Substitutions in an antibody Fv modelled against a Poribacteria HEAT repeat protein

The target is a HEAT repeat domain-containing protein from a Poribacteria bacterium, or one domain of it: MDPEIGSRIRELCDQNTVTRRRAVASLRHFGSTARRAVSALIDAMRDEDEQVRIGAAVALVSIDEGVAQIAMPRLMEGSGSRDAGLRTAAKAALRRLRA

The starting Fv is: VH: EVQLVESGGGLIQPGGSLRLSCVVSGFEIDFNMMSWIRQAPGKGLEWVSVINFQGKTKYADSVKGRFTISRDSSQNTLYLQMNSLRAEDTAVYYCARGIPLGDAWGQGTLVTVSS VL: DIQMTQSPSPLSASVGDRVTITCQASQDIKTFLNWYQQKPGKAPKLLIHDAKYLQAGVPSRFSGSGSGTDFTFTISSLQPEDIATYYCQQFRRRLVTFGGGTKVEIK

Predicted starting complex, target first:
């Protein structure tokens, strides 16, 4: 396991919301090399923070499209978000699942 | 292939202690939330304890102060230390991965607390 | 803590019947609710996550609906292999809770 990926996984449980947001964004950018983060990202989809919740779903699609069914509820939520960035990311992730 | 195998159950007298083990394969225990869930004979499912990615733990009120969840990363094993056992702790104990859970539960180990 | 009240229990039905099980949460859990099937002597199996989303490989006769505090699980046409106890489980909070279960039997 890349030590950086391990650190990001642990940060998903951090008390600080900004830390959790950053960890999700970082794991998304690692792509398929962060496959060991799948379980932690599934748990992050119930985070109270919208950016963490929807970002986790988007990250799951980037990491392993084979598990993306579990992310569908949060991707649908994200596609209706008032946050334009989350809406765009969620819709792009949904299109990848349909391709 | 994901597998979870519980062991350590048995017959014990009230007030006794017992340690359950759950050996996992197909995934790394440190990067998964792990839970113990129990089911008394003829009863429903009751969540017992969870350990998260940072090693932080939570317990059901019914076991708090008596049970301790822990893990050993080098052996990929989850533990439940049960002290001051009572008759109402009699149950099949399951280990399970994650919340929301995937379909990854052990088959359970029976703990019977009886004089 | 969030209490989950599940009904009916038990339930008897004939093969081919539509079976409906309800689950009520003591607090708003949005859609953070799962449904499990447990056959005698076996560990529970996750059927539905997030109120209405079927797990892969789960037959389409199973469905779920609801949000907030009221949830419904339906078997559209009961089959003999569906004899089991069904549990709802909230996961809105880190401390999860299960409903009391509904044992489904064939008449």
């Amino acid at each position: 396991m890349d030590p950086e990926i391990g650190s990001r996984i642990r940060e998903l449980c951090d008390q600080n919301t900004v830390t959790r947001r950053r960890a999700v964004a970082s794991l998304r950018h690692f792509g398929s090399t962060a496959r060991r983060a799948v379980s932690a990202l599934i748990d992050a989809m119930r985070d109270e923070d919208e950016q963490v919740r929807i970002g986790a779903a988007v990250a799951l699609v980037s990491i392993d499209e084979g598990v993306a069914q579990i992310a569908m509820p949060r991707l649908m939520e994200g596609s209706g978000s008032r946050d334009a960035g989350l809406r765009t990311a969620a819709k792009a992730a949904l299109r990848r699942l349909r391709a | 292939e994901v597998q979870l195998v519980e062991s350590g159950g048995g017959l014990i007298q009230p007030g006794g202690s017992l340690r359950l083990s759950c050996v996992v394969s197909g995934f790394e225990i440190d990067f998964n939330m792990m839970s113990w869930i129990r089911q008394a004979p003829g009863k429903g499912l009751e969540w017992v304890s969870v350990i998260n990615f940072q090693g932080k733990t939570k317990y059901a009120d019914s076991v708090k102060g008596r049970f301790t969840i822990s893990r050993d990363s080098s052996q990929n094993t989850l533990y439940l230390q049960m002290n001051s056992l009572r008759a109402e702790d009699t149950a099949v104990y399951y280990c399970a991965r994650g919340i929301p859970l995937g379909d990854a539960w052990g088959q359970g180990t029976l703990v019977t607390v009886s004089s | 803590d969030i209490q989950m009240t599940q009904s009916p229990s038990p339930l008897s039905a004939s093969v081919g019947d539509r079976v409906t099980i309800t689950c009520q949460a003591s607090q708003d859990i949005k859609t953070f609710l799962n449904w499990y099937q447990q056959k005698p002597g076996k560990a529970p199996k996750l059927l539905i996550h997030d109120a209405k989303y079927l797990q892969a490989g789960v037959p389409s006769r199973f469905s779920g609906s609801g949000s907030g505090t009221d949830f419904t699980f339906t078997i559209s046409s009961l089959q003999p292999e569906d004899i089991a106890t069904y549990y709802c489980q909230q996961f809105r909070r880190r401390l999860v809770t299960f409903g009391g279960g509904t044992k489904v039997e064939i008449k």

The site is largely helical. The heavy chain lies against target Ile9, Arg10, Cys13 and the stretch from Arg36 to Asp43, while the light chain meets target Arg46, Glu48 and the stretch from Ile70 to Arg74. Antibody residues are labelled heavy or light and numbered sequentially along each chain; unlabelled residues belong to the target. All structures and outcomes here come from computation, and none from measurement. Each mutant is made from the running best and compared with it.

The first mutant has histidine in place of heavy Phe31, which grazes Arg36 and Ser39, and phenylalanine in place of light Arg94, which forms a salt bridge with Asp43 near the like charge of Arg46. Looking at this pair, the predicted binding verdict is strongly unfavorable. The histidine hydrogen-bonds to Arg36, but the phenylalanine only brushes Arg46. The lost salt bridge or the more polar ring at heavy 31 could be responsible.

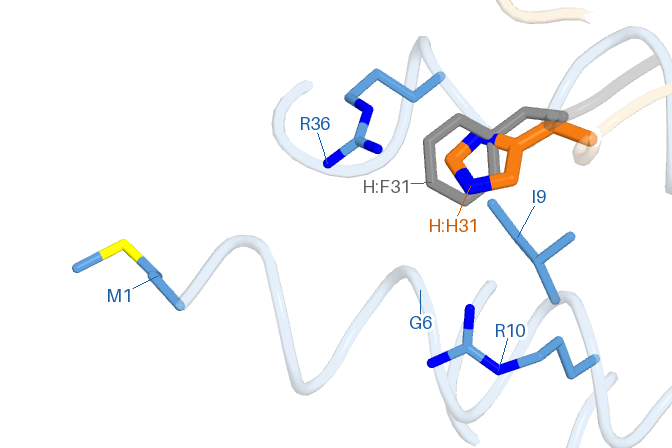
Histidine (orange) in place of heavy Phe31 (gray), with target residues including Ile9 and Arg36 in blue. The close-ups each come from a single predicted structure, whose polar contacts are dashed; the text follows the consensus of the predictions, so the two can differ.

Next come leucine in place of light Arg92 and glutamate in place of light Arg94, arginines that pair with Glu48 and Asp43, respectively. According to the structural model, the change decreases binding. Heavy Leu101 gains contact with Ile42, but both new side chains merely skim Arg46, probably too little to repay two salt bridges.

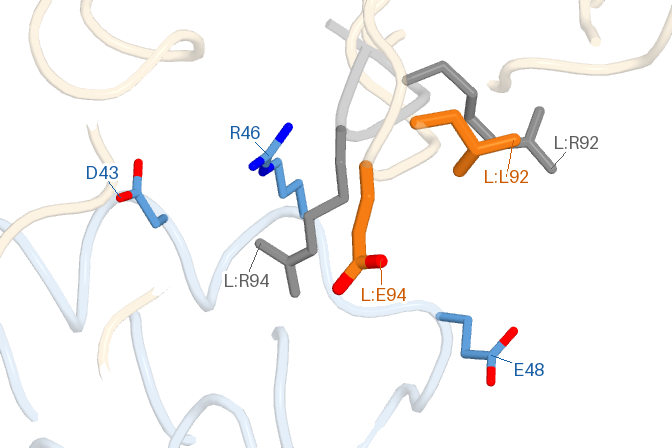
Light Leu92 and Glu94 in place of arginines, with target Asp43, Arg46 and Glu48.

Histidine goes in place of light Phe32, which rests against Arg46 and Arg74, and serine in place of light Phe91, whose backbone hydrogen-bonds to Arg46. Predicted binding with these substitutions worsens sharply. No reliable arrangement of the complex emerges, so contacts cannot explain the loss.

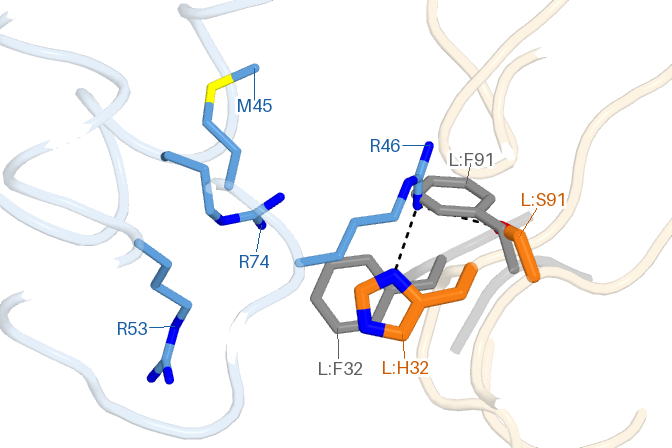
Light His32 and Ser91 in place of phenylalanines, with target Arg46 and Arg74.

The next mutant has phenylalanine in place of heavy Gln54, which lies against Arg10. The computed verdict on binding is unfavorable. The ring reaches Ile9 and Cys13 as well as Arg10, so the loss despite wider contact suggests that this position prefers a polar side chain.

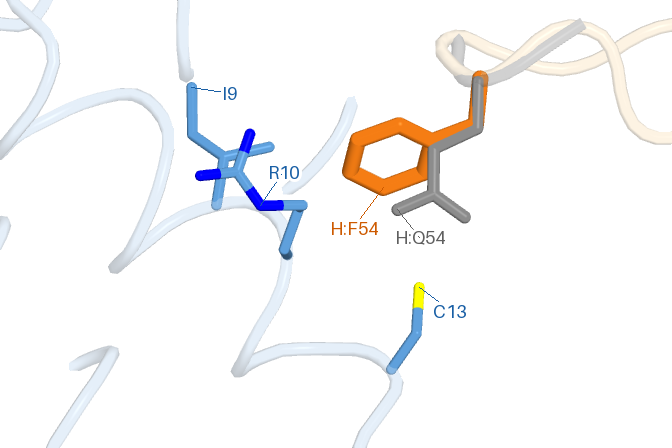
Phenylalanine in place of heavy Gln54, with target Ile9, Arg10 and Cys13 and the old binder overlaid on the new pose.

Leucine goes in place of light Phe91, whose contact is its backbone hydrogen bond to Arg46. In the model, this increases binding, and the mutant becomes the running best. Leucine trades that bond for packing against Arg46, and contacts shift elsewhere: heavy Phe31 reaches Gly6, heavy Leu101 reaches Ile42 and light Arg94 bonds to the Leu12 backbone, while some light-chain packing from Met72 to Arg74 disappears. The gain may reflect this broader resettling.

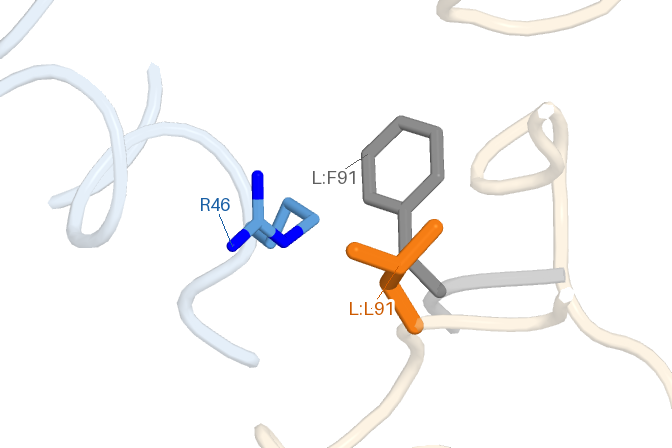
Leucine in place of light Phe91, with target Arg46.

Isoleucine in place of heavy Gly98, which has no consistent target contact, accompanies phenylalanine in place of light Leu91, which leans on Arg46. Predicted binding with this pair holds, and the running best stands. The isoleucine finds no lasting partner, while the phenylalanine both packs against and hydrogen-bonds to Arg46, perhaps serving as well as leucine here.

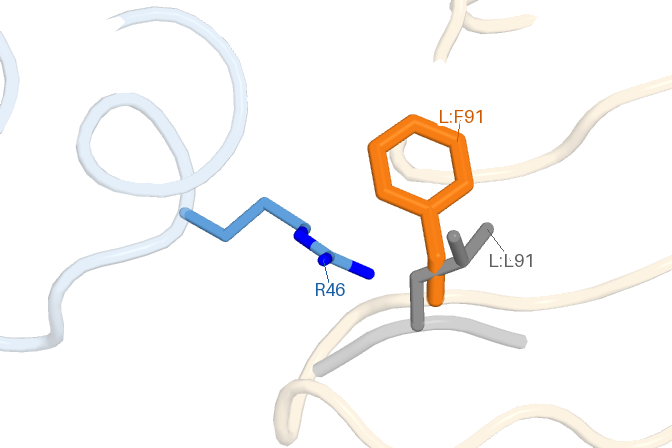
Phenylalanine in place of light Leu91, with target Arg46.

Another mutant puts tyrosine in place of both light Phe32 and light Asp50, and tryptophan in place of light Tyr53. The first of the old residues touches Arg46, the other two touch Pro73, and the aspartate also pairs with Arg74. Looking at all three, the predicted verdict is strongly unfavorable. Contact with Pro73 survives and the tryptophan adds Met76, but light Tyr32 makes only glancing contacts. Salt bridges to Arg74, Glu48 and Asp47 vanish, a plausible cause.

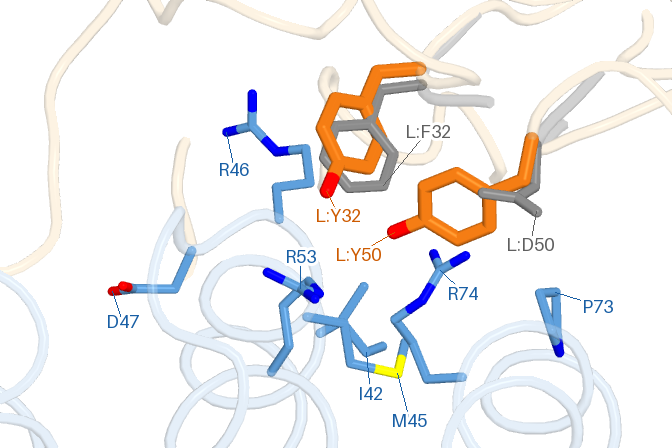
Tyrosines in place of light Asp50 and Phe32, with target Arg46, Pro73 and Arg74.

Proline goes in place of heavy Phe53, which covers Arg10, Cys13 and Ala40, and tryptophan in place of heavy Pro100, which meets Ile42 and Ile70. According to the structural model, the pair increases binding, and both are carried forward. The new proline sits against Ile9, Arg10 and Cys13, and the tryptophan keeps both isoleucines. Its large ring may bury more nonpolar surface, though neither substitution can be credited alone.

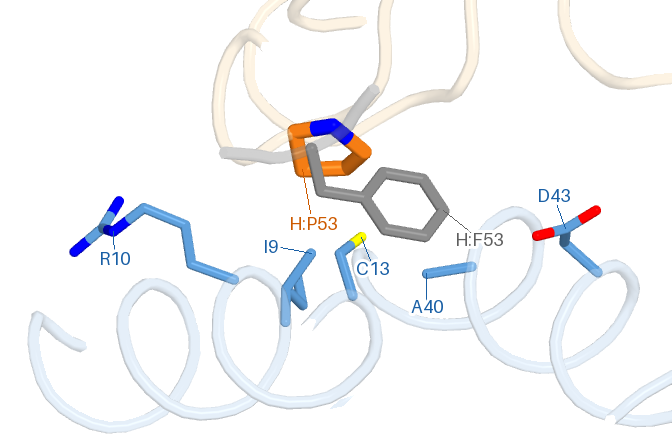
Proline in place of heavy Phe53, with target Ile9, Arg10 and Cys13.

Next is tyrosine in place of heavy Met33, which rests on Asp43. Modelled binding with this substitution holds, and methionine stays. Tyrosine keeps the same partner, which may explain the tie, although heavy Gln54 gains a hydrogen bond to Asp14.

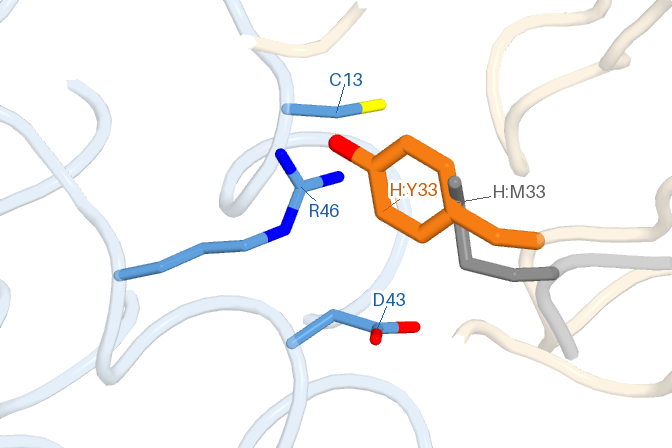
Tyrosine in place of heavy Met33, with target Cys13, Asp43 and Arg46.

The following mutant has alanine in place of heavy Asn32, which hydrogen-bonds to Ser39; histidine in place of heavy Ile99, which contacts Asp43 and Arg46; and valine in place of light His49, a framework residue against Ile70 and Pro73. The predicted verdict is neutral, and none is kept. The histidine retains Arg46, while the two smaller residues scarcely reach their partners. New packing of light Tyr53 against Met76 may compensate.

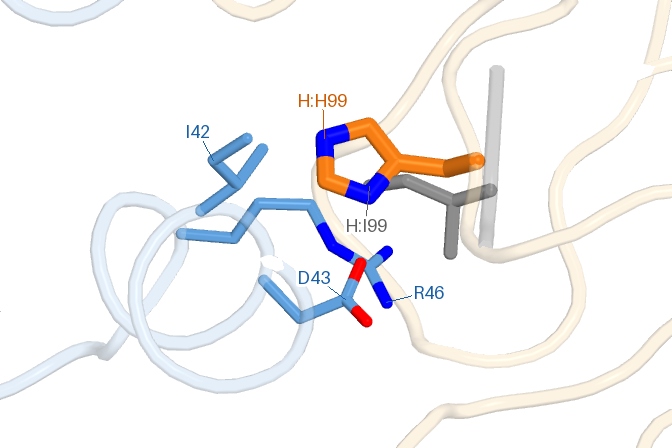
Histidine in place of heavy Ile99, with target Ile42, Asp43 and Arg46.

Tyrosine goes in place of heavy Pro53, which touches Ile9, Arg10 and Cys13, and isoleucine in place of light Tyr53, which touches Met72 and Pro73. The model indicates decreased binding. The new tyrosine hydrogen-bonds to Asp43 and the isoleucine keeps Pro73, but the antibody shifts on the target. Packing lost elsewhere at Arg46, Ile70 and Arg74 probably outweighs the added bond.

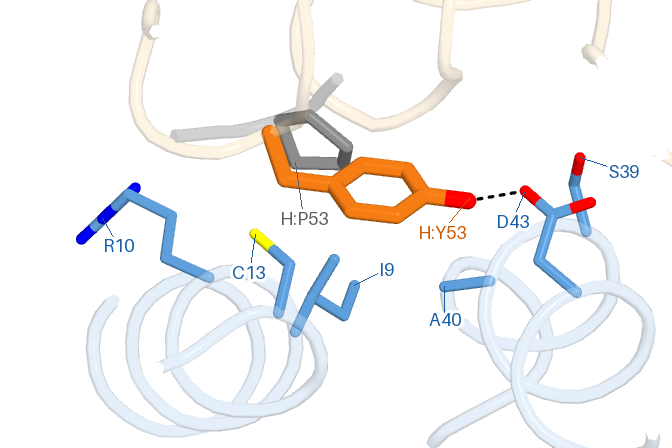
Tyrosine in place of heavy Pro53, with target Ile9, Cys13, Ala40 and Asp43.

Glutamate in place of heavy Phe31, which contacts Met1, Gly6, Ile9 and Arg36, comes with tyrosine in place of heavy Met33, against Asp43, and lysine in place of light Thr31, which grazes Arg74. Predicted binding with these substitutions improves, and all three enter the running best. The glutamate takes over the Arg36 salt bridge from heavy Glu28, the tyrosine adds Cys13, and the lysine has no stable partner. Heavy Asp30 now pairs with Arg10 and heavy Gln54 bonds to Asp14, so a reorganized polar network may underlie the gain.

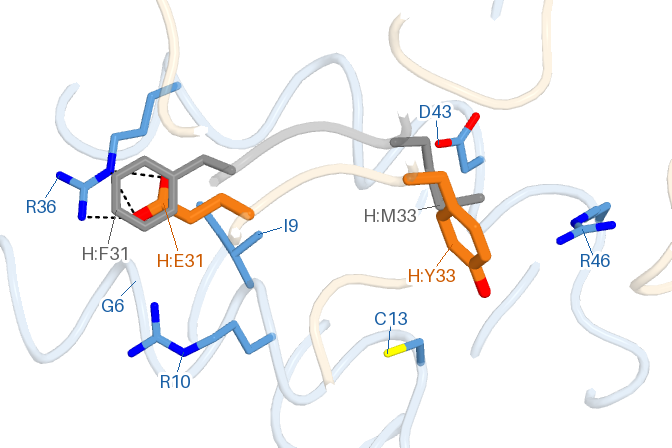
Heavy Glu31 and Tyr33 in place of phenylalanine and methionine, with target Cys13, Arg36 and Asp43.

Tyrosine goes in place of light Phe32, which lies against Arg46 and Arg53, and aspartate in place of light Arg94, which by now only brushes Arg46. Looking at this pair, the computed verdict is neutral, and neither is kept. The tyrosine contacts Arg46 and Arg74, and the aspartate forms a salt bridge with Arg46. The cost of stripping water from those charges may cancel their attraction.

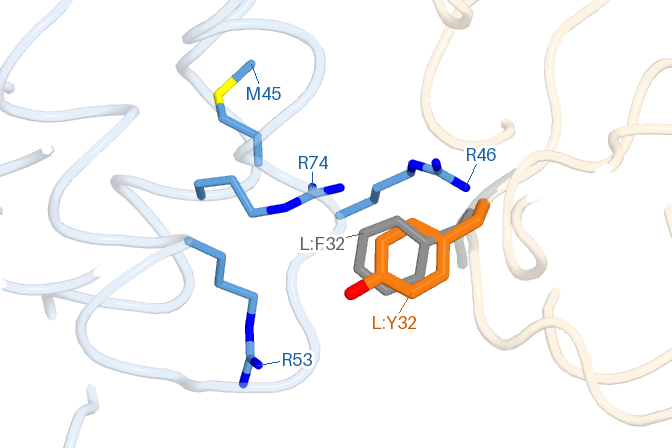
Tyrosine in place of light Phe32, with target Arg46, Arg53 and Arg74.

Next come phenylalanine in place of heavy Tyr33, which touches Cys13 and Asp43, and serine in place of heavy Lys56, which just reaches Gln15. According to the structural model, the change decreases binding. The ring keeps both partners and the serine makes no persistent contact, leaving it unclear whether the missing hydroxyl or the missing charge matters.

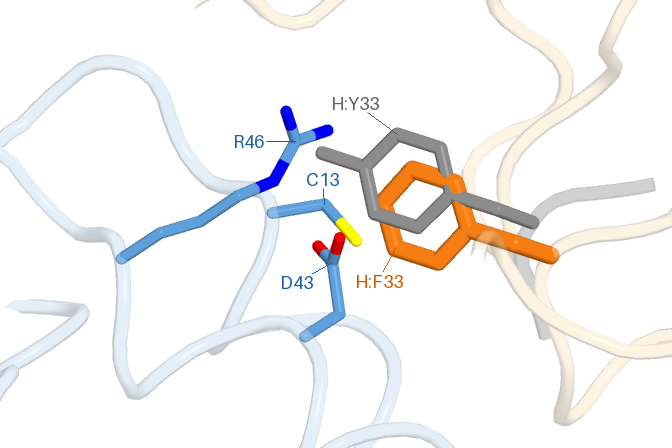
Phenylalanine in place of heavy Tyr33, with target Cys13, Asp43 and Arg46.

Phenylalanine in place of light Tyr53, which rests on Pro73, is combined with serine in place of light Arg93, whose backbone bonds to Arg46. Binding with this pair is predicted to hold, and the running best is unchanged. Both contacts persist and the ring adds Met76. Presumably the packing needs no hydroxyl and the backbone bond needs no arginine.

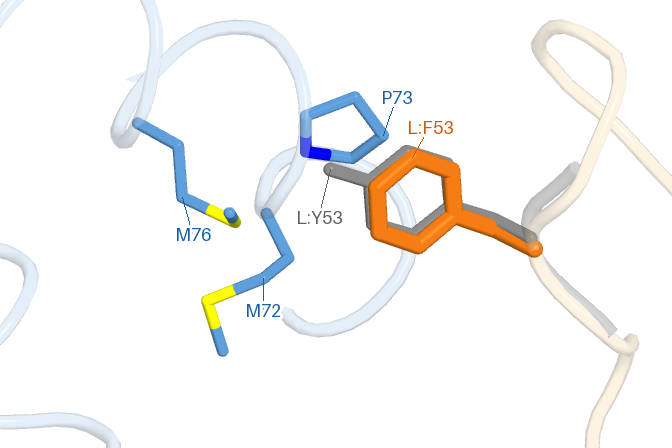
Phenylalanine in place of light Tyr53, with target Met72, Pro73 and Met76.

Lysine then goes in place of the same light Tyr53, against Pro73. The predicted binding verdict is strongly unfavorable. Lysine still touches Pro73, but light His49 no longer does. A flexible cation probably suits this nonpolar patch poorly, especially with Arg74 nearby.

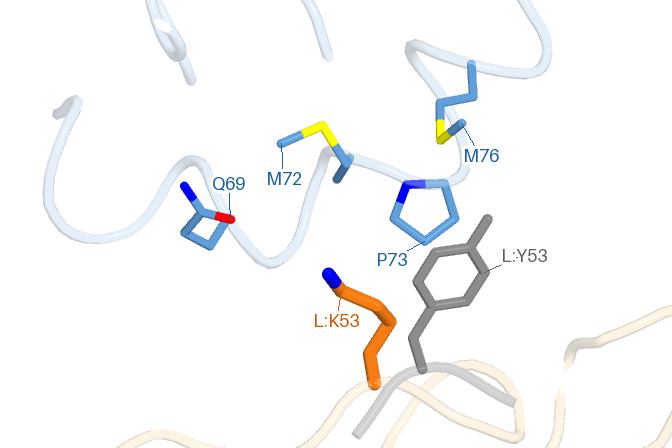
Lysine in place of light Tyr53, with target Met72, Pro73 and Met76.

Another mutant has alanine in place of heavy Tyr33, which contacts Cys13 and Asp43; aspartate in place of heavy Gly98, which skims Ser39 and Asp43; and serine in place of light Phe32, which contacts Arg46 and Arg53. In the model, these greatly decrease binding. The complex is too uncertain for contacts to be read, but removing two rings and setting an acid near Asp43 could each do harm.

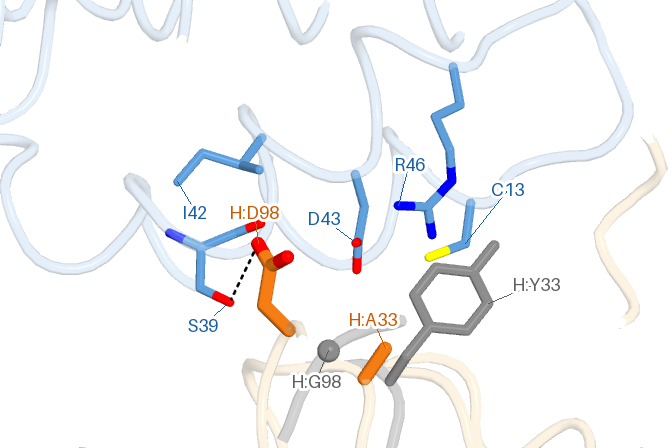
Heavy Asp98 and Ala33 in place of glycine and tyrosine, with target Cys13, Ser39 and Asp43.

Phenylalanine goes in place of heavy Glu31, which touches Ile9 and pairs with Arg36; tyrosine in place of light Phe32, against Arg46 and Arg53; and phenylalanine in place of light Leu91, now only grazing Arg46. Predicted binding with these substitutions improves, and all are kept. Heavy Phe31 covers Met1, Gly6 and Ile9 while heavy Glu28 recovers the Arg36 salt bridge. Light Phe91 packs against Arg46 and bonds to it through its backbone, whereas light Tyr32 touches the target only lightly. The restored packing may explain the gain, though no substitution is isolated.

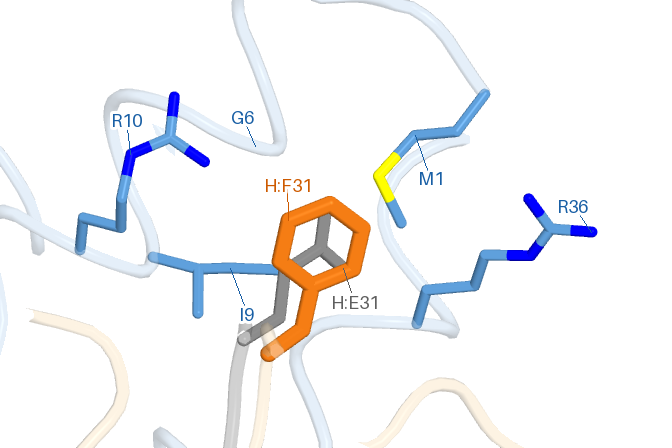
Phenylalanine in place of heavy Glu31, with target Met1, Gly6, Ile9 and Arg36.

This mutant is the best overall and is predicted, with a confident interface, to bind far better than the starting Fv: VH: EVQLVESGGGLIQPGGSLRLSCVVSGFEIDFNYMSWIRQAPGKGLEWVSVINPQGKTKYADSVKGRFTISRDSSQNTLYLQMNSLRAEDTAVYYCARGIWLGDAWGQGTLVTVSS VL: DIQMTQSPSPLSASVGDRVTITCQASQDIKKYLNWYQQKPGKAPKLLIHDAKYLQAGVPSRFSGSGSGTDFTFTISSLQPEDIATYYCQQFRRRLVTFGGGTKVEIK

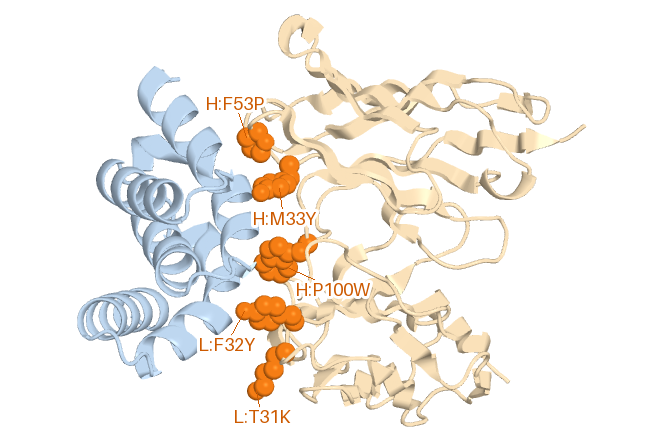
The final complex, with the target pale blue, the antibody pale orange and side chains that differ from the start as orange spheres.

The net changes are heavy Tyr33, Pro53 and Trp100, and light Lys31 and Tyr32. Heavy 31 and light 91 return to phenylalanine, suggesting that a residue's value depends on the substitutions around it.

In the heavy chain, the predictions favor nonpolar cover for target Ile9 and its neighbors, supplied by phenylalanine at 31 and proline at 53. They also favor tyrosine at heavy 33 against Cys13 and Asp43, a polar glutamine at heavy 54 for Arg10 and Asp14, and bulky hydrophobic residues at heavy 99 to 101, centered on tryptophan, along Ile42 to Arg46. In the light chain, the favored design holds target Arg46 through backbone hydrogen bonds from 91, 93 and 94, with aromatic rings at 32 and 91, and offers an acid at light 50 to Arg74 and an aromatic ring at light 53 to Pro73. The predictions argue most directly against lysine at light 53 and phenylalanine at heavy 54. Less directly, they disfavor shrinking the rings at heavy 33 and light 32 or giving up established salt bridges for loose contacts.